The target is the Na+-translocating membrane potential-generating system MpsC domain-containing protein from Bacillales.

Target sequence: MTVSTSKLSQTIKKDLAYLYNRVNQEIYGTGVKKQRIETFDDRVIIFAQHKRVQALHMLSQNFHHLTISVDSALIVEFKSLFKGMIEDALHLKVRTILKDYDPVTEEACTIIYFEE

Starting antibody Fv, with heavy (HC) and light (LC) chains each numbered sequentially: VH: QVQLVESGGGVVRPGRSLRLSCAASGFTFSSSSMNWVRQAPGKGLEWVAYINHDGYVPYYRDSVKGRFTISRDDSKNTLYLQMNSLRTEDTAVYYCARANQISISSRGIVYIIIVWGLGTTVTVSS VL: DIVMTQSPLSLSVTPGEPASISCRSSQSVVSLTGYEFLDWYLQKPGHSPQLLIYLASKRFSGVPDRFSGSGSGTEYTLKISRVEAEDVGVYYCMQSLKFPYTFGQGTKLEIK

Predicted complex (target, then binder):
Amino acid sequence: MTVSTSKLSQTIKKDLAYLYNRVNQEIYGTGVKKQRIETFDDRVIIFAQHKRVQALHMLSQNFHHLTISVDSALIVEFKSLFKGMIEDALHLKVRTILKDYDPVTEEACTIIYFEE
Amino acid sequence: QVQLVESGGGVVRPGRSLRLSCAASGFTFSSSSMNWVRQAPGKGLEWVAYINHDGYVPYYRDSVKGRFTISRDDSKNTLYLQMNSLRTEDTAVYYCARANQISISSRGIVYIIIVWGLGTTVTVSS
Amino acid sequence: DIVMTQSPLSLSVTPGEPASISCRSSQSVVSLTGYEFLDWYLQKPGHSPQLLIYLASKRFSGVPDRFSGSGSGTEYTLKISRVEAEDVGVYYCMQSLKFPYTFGQGTKLEIK
């Protein structure tokens, strides 16, 4: 039996918001300021704002490439933790997660692709 | 042959620490989610902790949060439970348990505990 | 936490007769996709638990067909159509829908 994410949109939004915030605390040390979740048949898009890891603001301009690398690594770790939590807690197969974060505007976007 | 063997149990006074180990063989440990389940003498089963295989995300029952840490070393095929600040109510046989991932539909997934270890006894008494 | 309540807590059965064990959950154990995350285990004397039934009604490989599971929502039943001497032990239901995973209190099955 296959159930569309749009049929379960209210319940899945609440659960995903909770799990997203949990991963954000673990990876970035902070929760989200604003969050909006849009659901579709086989994917969910999460918009969020949150502060950058505070230690990265303290690094001098000479470490710019290092801070970019750390931001990228945090995204990789976020996707891995989030996928695991979705599968463990919601019992839904995750095909892939696409994510990006802009530390200047503090905007994040995450797209979860579920299996068909 | 699939096998889980626990070790590290013993008798300790309250407030002390123990580290349990669970040696796994006969299956791909790095792709399995793992659990600790305990059983106090003469009592029923009680789930303690879970760790997934992907991001190593741990989950705990409330009574052990902050005191116990579940971890895994996939290079050694070993699951661990670090137990700090032990209390008399932690006295139990501790089982290591493997959960198999089972696909239940094109989109659905479940983790079912199928393989249990032999158990190791932890006694916390003054 | 989802509380799992079993009844009876003890059961004495004549060999060849049926047995029935119920398990009630304090909230639904049905997933977003409509599957019952309710499993049954048997712990024989001196042994580790073993899986009998998963997802409420599916028999695990090697489990005799005299064992069957049924139920929905918050109420589940394990039935043994003809009890055998090897069925002695403690039976547990468990929900795996939400952390923390929780077991029922157990039902001890004995032979008269």

All structures and effects on binding below are computed predictions, plausible estimates rather than measurements.

The first design combines LC F37H and LC L97N, and it ranks far worse than the start. Originally, LC F37 rests against target H91, and the backbone of LC L97 hydrogen-bonds to that histidine. The variant cannot be placed reliably on the target. Polar replacements may spoil a nonpolar setting for H91, though their effects cannot be separated.

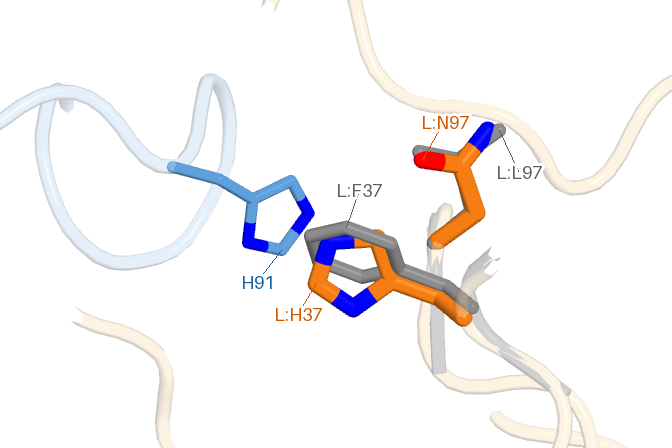
LC F37H and LC L97N near target H91, overlaid on the earlier pose, with old side chains gray, new ones orange and target residues blue. Dashes in these pictures mark polar contacts in a single prediction; the description keeps to bonds found in a majority of the models.

Pairing HC S103I with LC F99E is predicted to be strongly deleterious. The binding pose is uncertain, so only the old contacts offer clues. Isoleucine lacks the hydroxyl with which HC S103 bonds to target K93. Glutamate puts a negative charge where LC F99 meets target D88, probably causing repulsion.

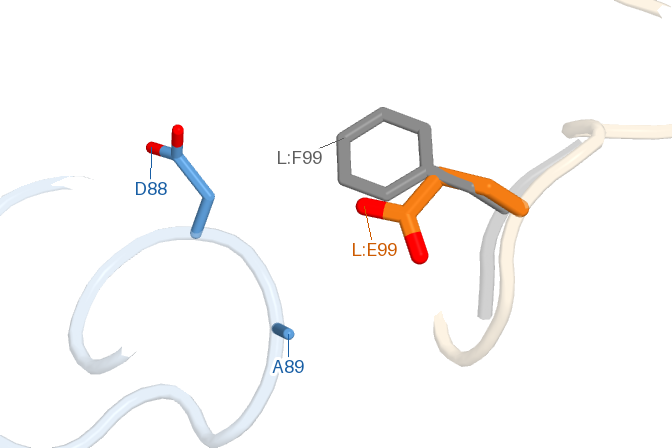
LC F99E overlaid on the earlier pose, with target D88 and A89.

With HC G55A and LC L32G, predicted affinity is much lower than at the start. HC G55 has no stable target contact, LC L32 only grazes target V3, L8 and T11, and the variant yields no dependable pose. These contacts hardly explain the loss, although removing one glycine and adding another could alter loop shapes.

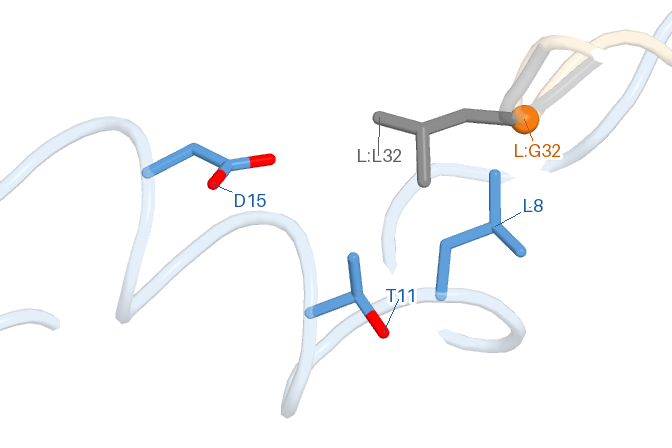
LC L32G overlaid on the earlier pose, with target L8, T11 and D15.

HC G55L alone is predicted to be neutral. Leucine reaches target S80 and L81, which glycine does not, so there is evidently room for a side chain here. Added contact need not mean a better design, and the start remains the best design so far.

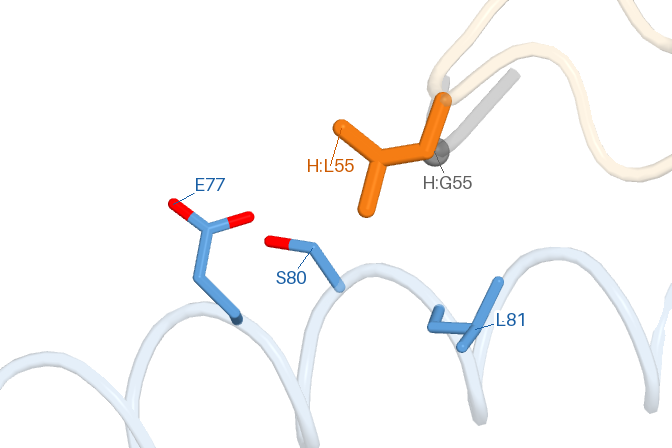
HC G55L beside target E77, S80 and L81.

The design with HC Y111K ranks far better. Tyrosine lies against target E87 and D88, two acidic helix residues, whereas lysine forms a salt bridge with D88. A flexible, positively charged side chain apparently suits this patch better than an aromatic ring. The change is carried forward.

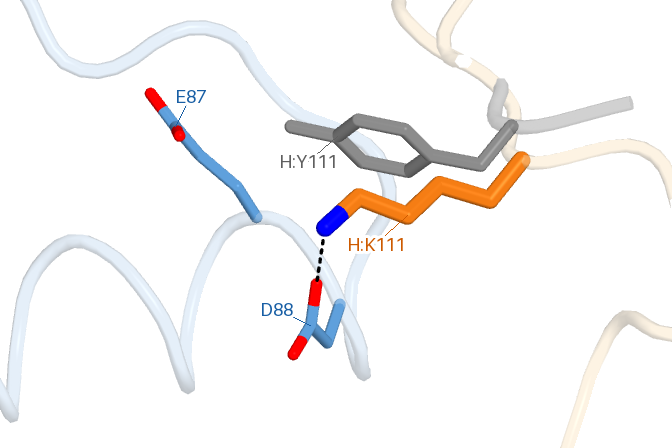
HC Y111K with target E87 and D88.

Adding HC Y59N and LC Y101R is predicted to be beneficial. HC 59 loosens its contact with target R22, while LC R101 comes just within reach of target D88, perhaps adding electrostatic attraction. Elsewhere, salt bridges form from HC D54 to target K83 and from HC R107 to target E116, although HC D54 also nears the like-charged target E87. Packing of HC Y56 against target L81 and LC F99 against target D88 is lost. Neither change can be credited alone, and both join the best design so far.

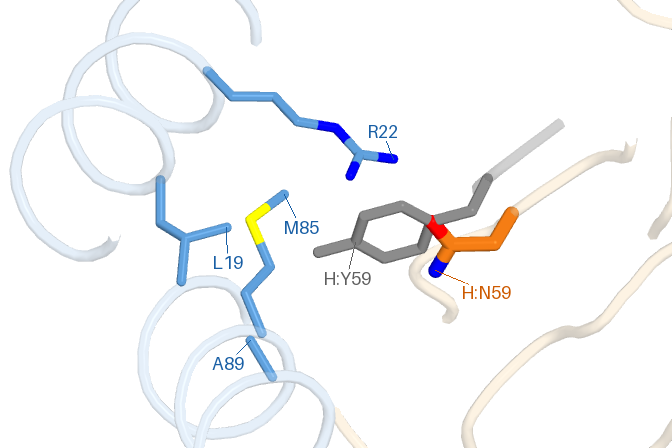
HC Y59N with target L19, R22, M85 and A89.

HC V57A together with LC F37N ranks worse than this updated design. Alanine gives up valine's contacts with target L81 and M85, making a backbone hydrogen bond to target R22 instead, and asparagine only brushes target H91. The HC D54 and HC R107 salt bridges also disappear. Reduced hydrophobic contact is a plausible cause, despite some new packing nearby.

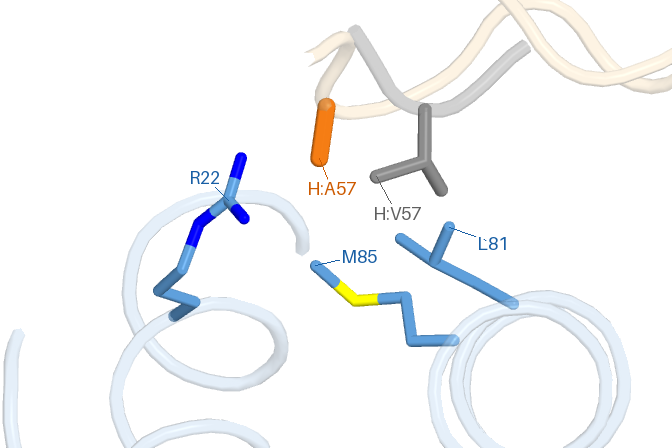
HC V57A with target R22, L81 and M85, the old binder overlaid on the new pose.

For LC L97F with LC F99N, predicted affinity is much lower. LC F97 keeps the backbone bond to target H91 and adds packing there. However, LC N99 loses a faint contact with target D88, and the HC R107 salt bridge breaks. Such modest shifts do not readily explain so large a drop.

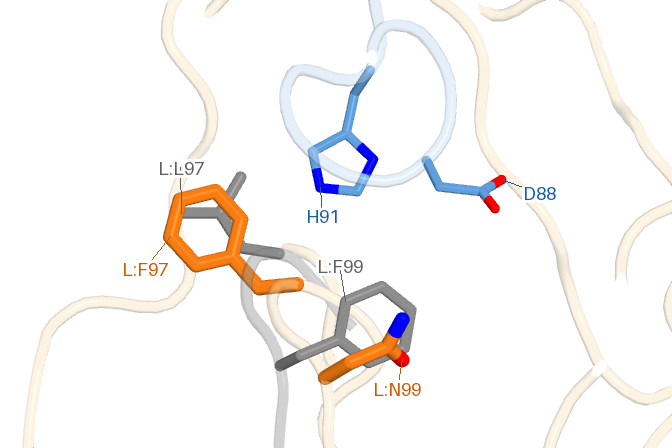
LC L97F and LC F99N with target D88 and H91.

The single change HC I109D is predicted to be deleterious. Isoleucine nestles against target E87, H91 and K93, and its backbone bonds to that of H91. Aspartate keeps only the K93 contact, adding a salt bridge, while HC S103 loses its bond to that lysine. Here a charge pair seems a poor trade for close nonpolar fit and backbone pairing.

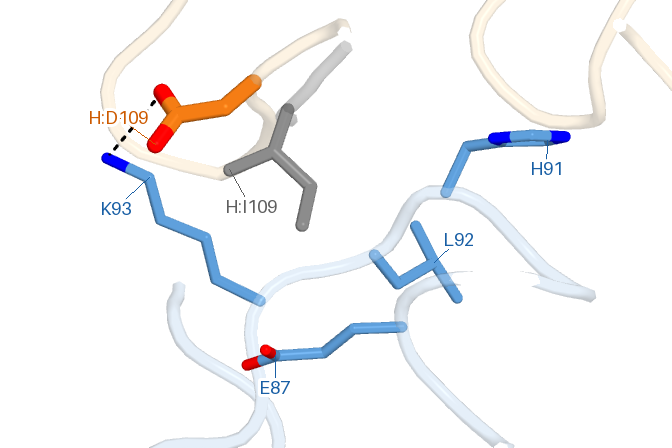
HC I109D among target E87, H91, L92 and K93.

A design carrying HC S106R and LC L32F ranks about level with the best design so far. Both positions go from glancing to closer contact: arginine bonds to the backbone of target E116, and phenylalanine meets target L8, I12 and L92. Meanwhile, HC S103 and HC S105 lose their bonds to target K93, and HC R107 trades its salt bridge for other contacts. Gains and losses may cancel, and neither change is kept.

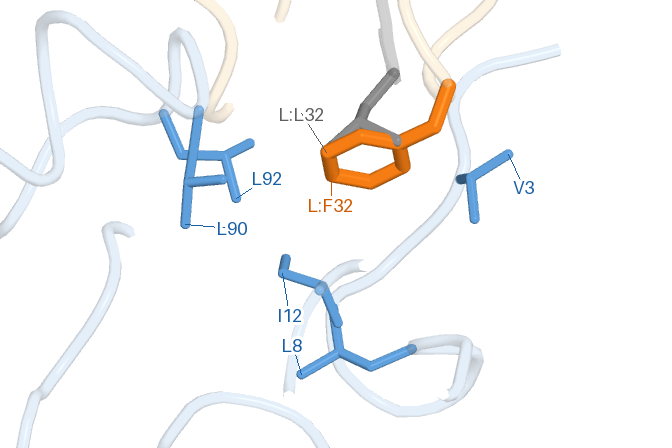
LC L32F with target V3, L8, I12, L90 and L92.

HC Y50H plus HC K111N gives lower predicted affinity. Both original residues hold target D88, tyrosine by a hydrogen bond and packing, lysine by a salt bridge. Their replacements scarcely reach it. This supports D88 as an anchor, although the HC D54 salt bridge is lost as well.

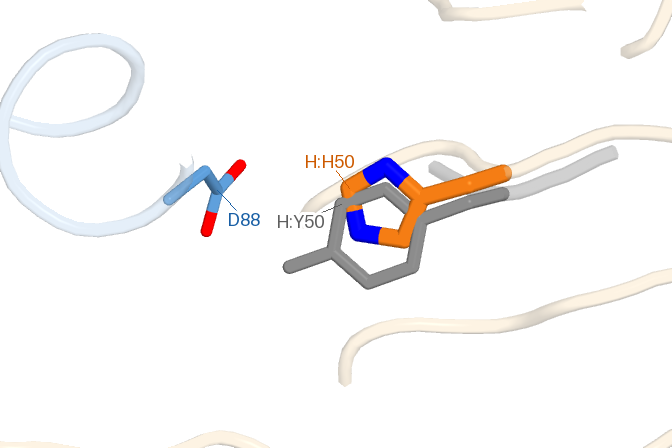
HC Y50H beside target D88.

Combining HC R107D with LC L97Y is predicted to be deleterious. Aspartate preserves the backbone pairing with target K93 but loses arginine's bond to the target V3 backbone and its salt bridge with target E116. It now lies against the acidic target E115 and E116, where repulsion is likely. LC Y97 adds packing against target H91, with no net benefit for the pair.

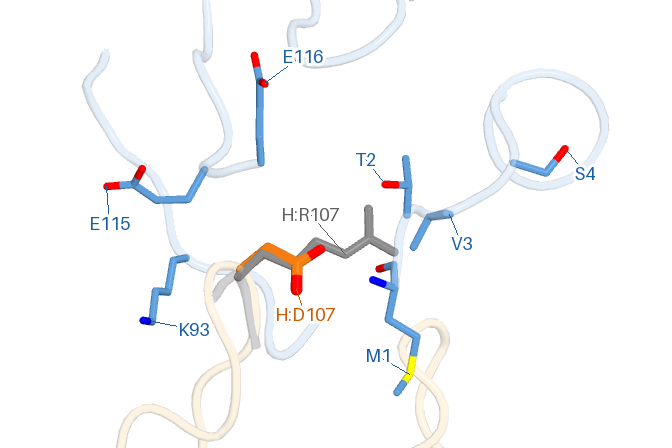
HC R107D with target residues including V3, K93, E115 and E116.

The design with HC R107I and LC F99Y ranks worse. Isoleucine contacts target L92 and retains the backbone bond to target K93, but arginine's links to target V3 and E116 are gone. LC Y99 remains at the fringe of target D88, as phenylalanine does. Either change could be responsible.

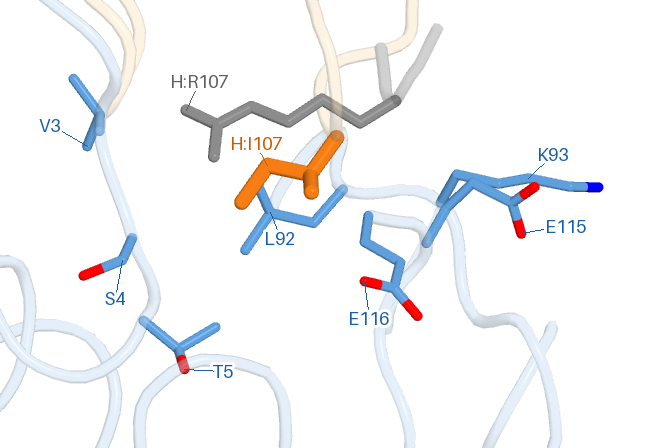
HC R107I with target residues including V3, L92, K93 and E116.

When HC R107I is paired with HC N52R, predicted affinity is lower than for the best design so far. HC R52 leans against target G84 and D88, losing asparagine's hydrogen bond to D88 without forming a salt bridge. HC I107 again lacks arginine's polar links, and HC D54 parts from target K83. Positive charge near target D88 may help only with suitable geometry.

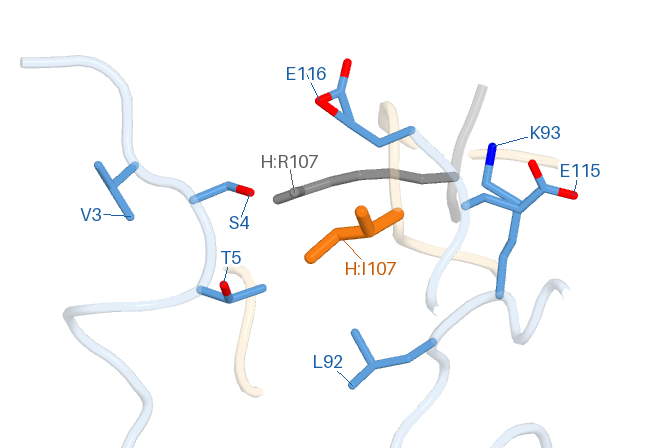
HC R107I near target L92, K93, E115 and E116.

On its own, HC R107S is predicted to be neutral. Serine keeps the backbone pairing with target K93 and bonds to the backbone of target M1 in place of V3. The salt bridge to target E116 therefore seems dispensable, which cautions against blaming earlier losses on that bridge alone. Arginine stays in the best design so far.

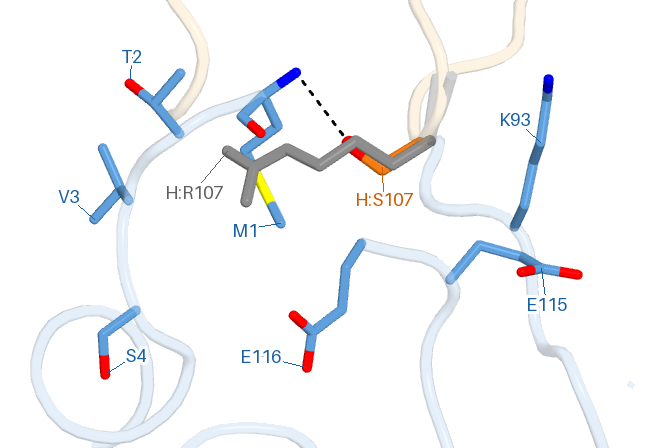
HC R107S with target residues including M1, V3, K93 and E116.

HC D54Y with HC G108R ranks far worse. Tyrosine exchanges the salt bridge to target K83 for contact with target S80 and G84. Arginine presses against target L92, where glycine only skims target H91 and K93. HC V57 also loses target M85, and HC S105 its bond to target K93. A bulky residue at HC 108 may distort the loop, but its effect is not isolated.

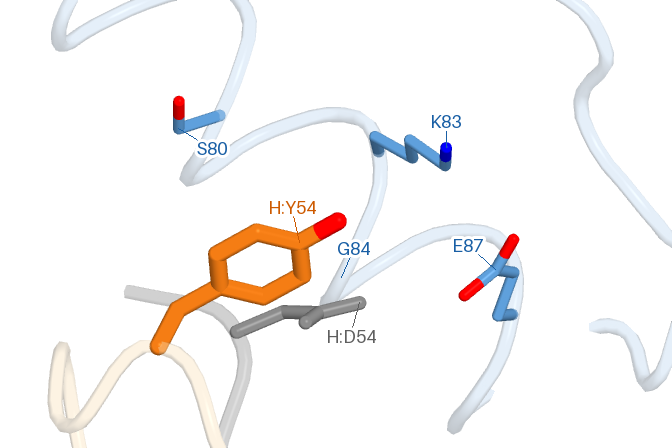
HC D54Y with target S80, K83, G84 and E87.

With HC S31D and HC P58K, predicted affinity is higher. Neither new residue contacts the target consistently, and the backbone bond from HC 58 to target R22 is lost. HC Y56 now hydrogen-bonds to target E77 and lies against E77 and S80. HC N52 releases target D88, and HC D54 leaves both target K83 and the like-charged E87. The benefit looks indirect, perhaps because replacing proline lets the loop resettle. Both changes are kept.

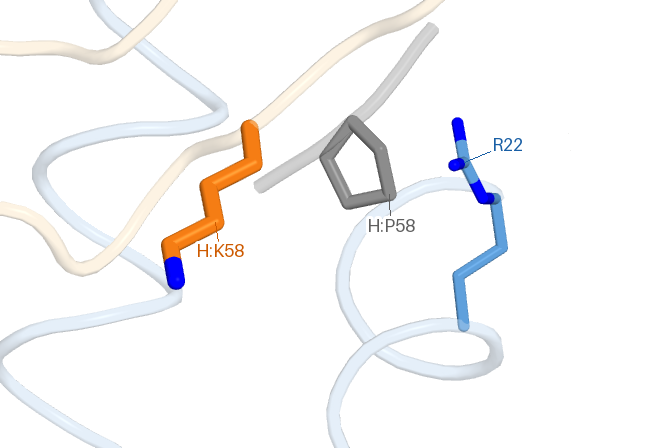
HC P58K with target R22.

This design is the best overall and ranks far better than the start. It carries HC S31D, HC P58K, HC Y59N, HC Y111K and LC Y101R.

Final sequence: VH: QVQLVESGGGVVRPGRSLRLSCAASGFTFSDSSMNWVRQAPGKGLEWVAYINHDGYVKNYRDSVKGRFTISRDDSKNTLYLQMNSLRTEDTAVYYCARANQISISSRGIVKIIIVWGLGTTVTVSS VL: DIVMTQSPLSLSVTPGEPASISCRSSQSVVSLTGYEFLDWYLQKPGHSPQLLIYLASKRFSGVPDRFSGSGSGTEYTLKISRVEAEDVGVYYCMQSLKFPRTFGQGTKLEIK

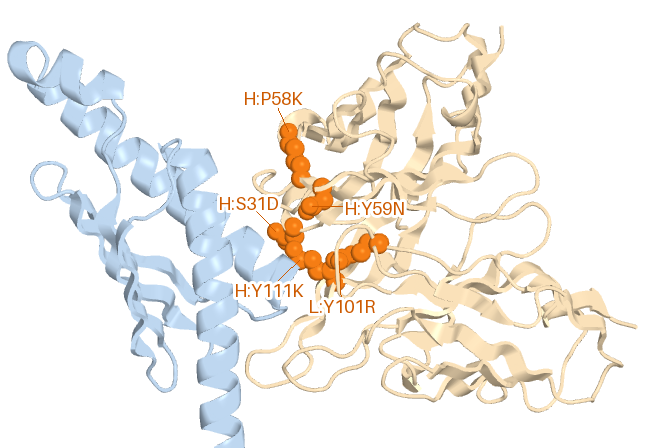
The final complex, with the target pale blue, the binder pale orange and side chains that differ from the start as orange spheres.

The predictions favor a binder that holds target D88 with a well-placed positive charge and a hydrogen bond donor, supplied by HC K111 and HC Y50. The lysine is the only benefit isolated by a single change. Along target H91 to K93, they favor a nonpolar side chain at HC 109 and backbone hydrogen bonds from HC 107, HC 109 and LC 97, with either arginine or serine acceptable at HC 107. Paired changes suggest, less firmly, an aromatic ring at LC 37 against target H91, a hydrophobic residue at HC 57 near target M85, and room for HC Y56 to reach target E77.

The predictions disfavor aspartate at HC 109, even with a new salt bridge. Designs that introduce acidic residues beside target D88 or E115 and E116 also rank worse, as do all those replacing LC F99, LC L97 or HC G108, though each of these includes a second change. Extra contacts alone are no assurance of higher predicted affinity.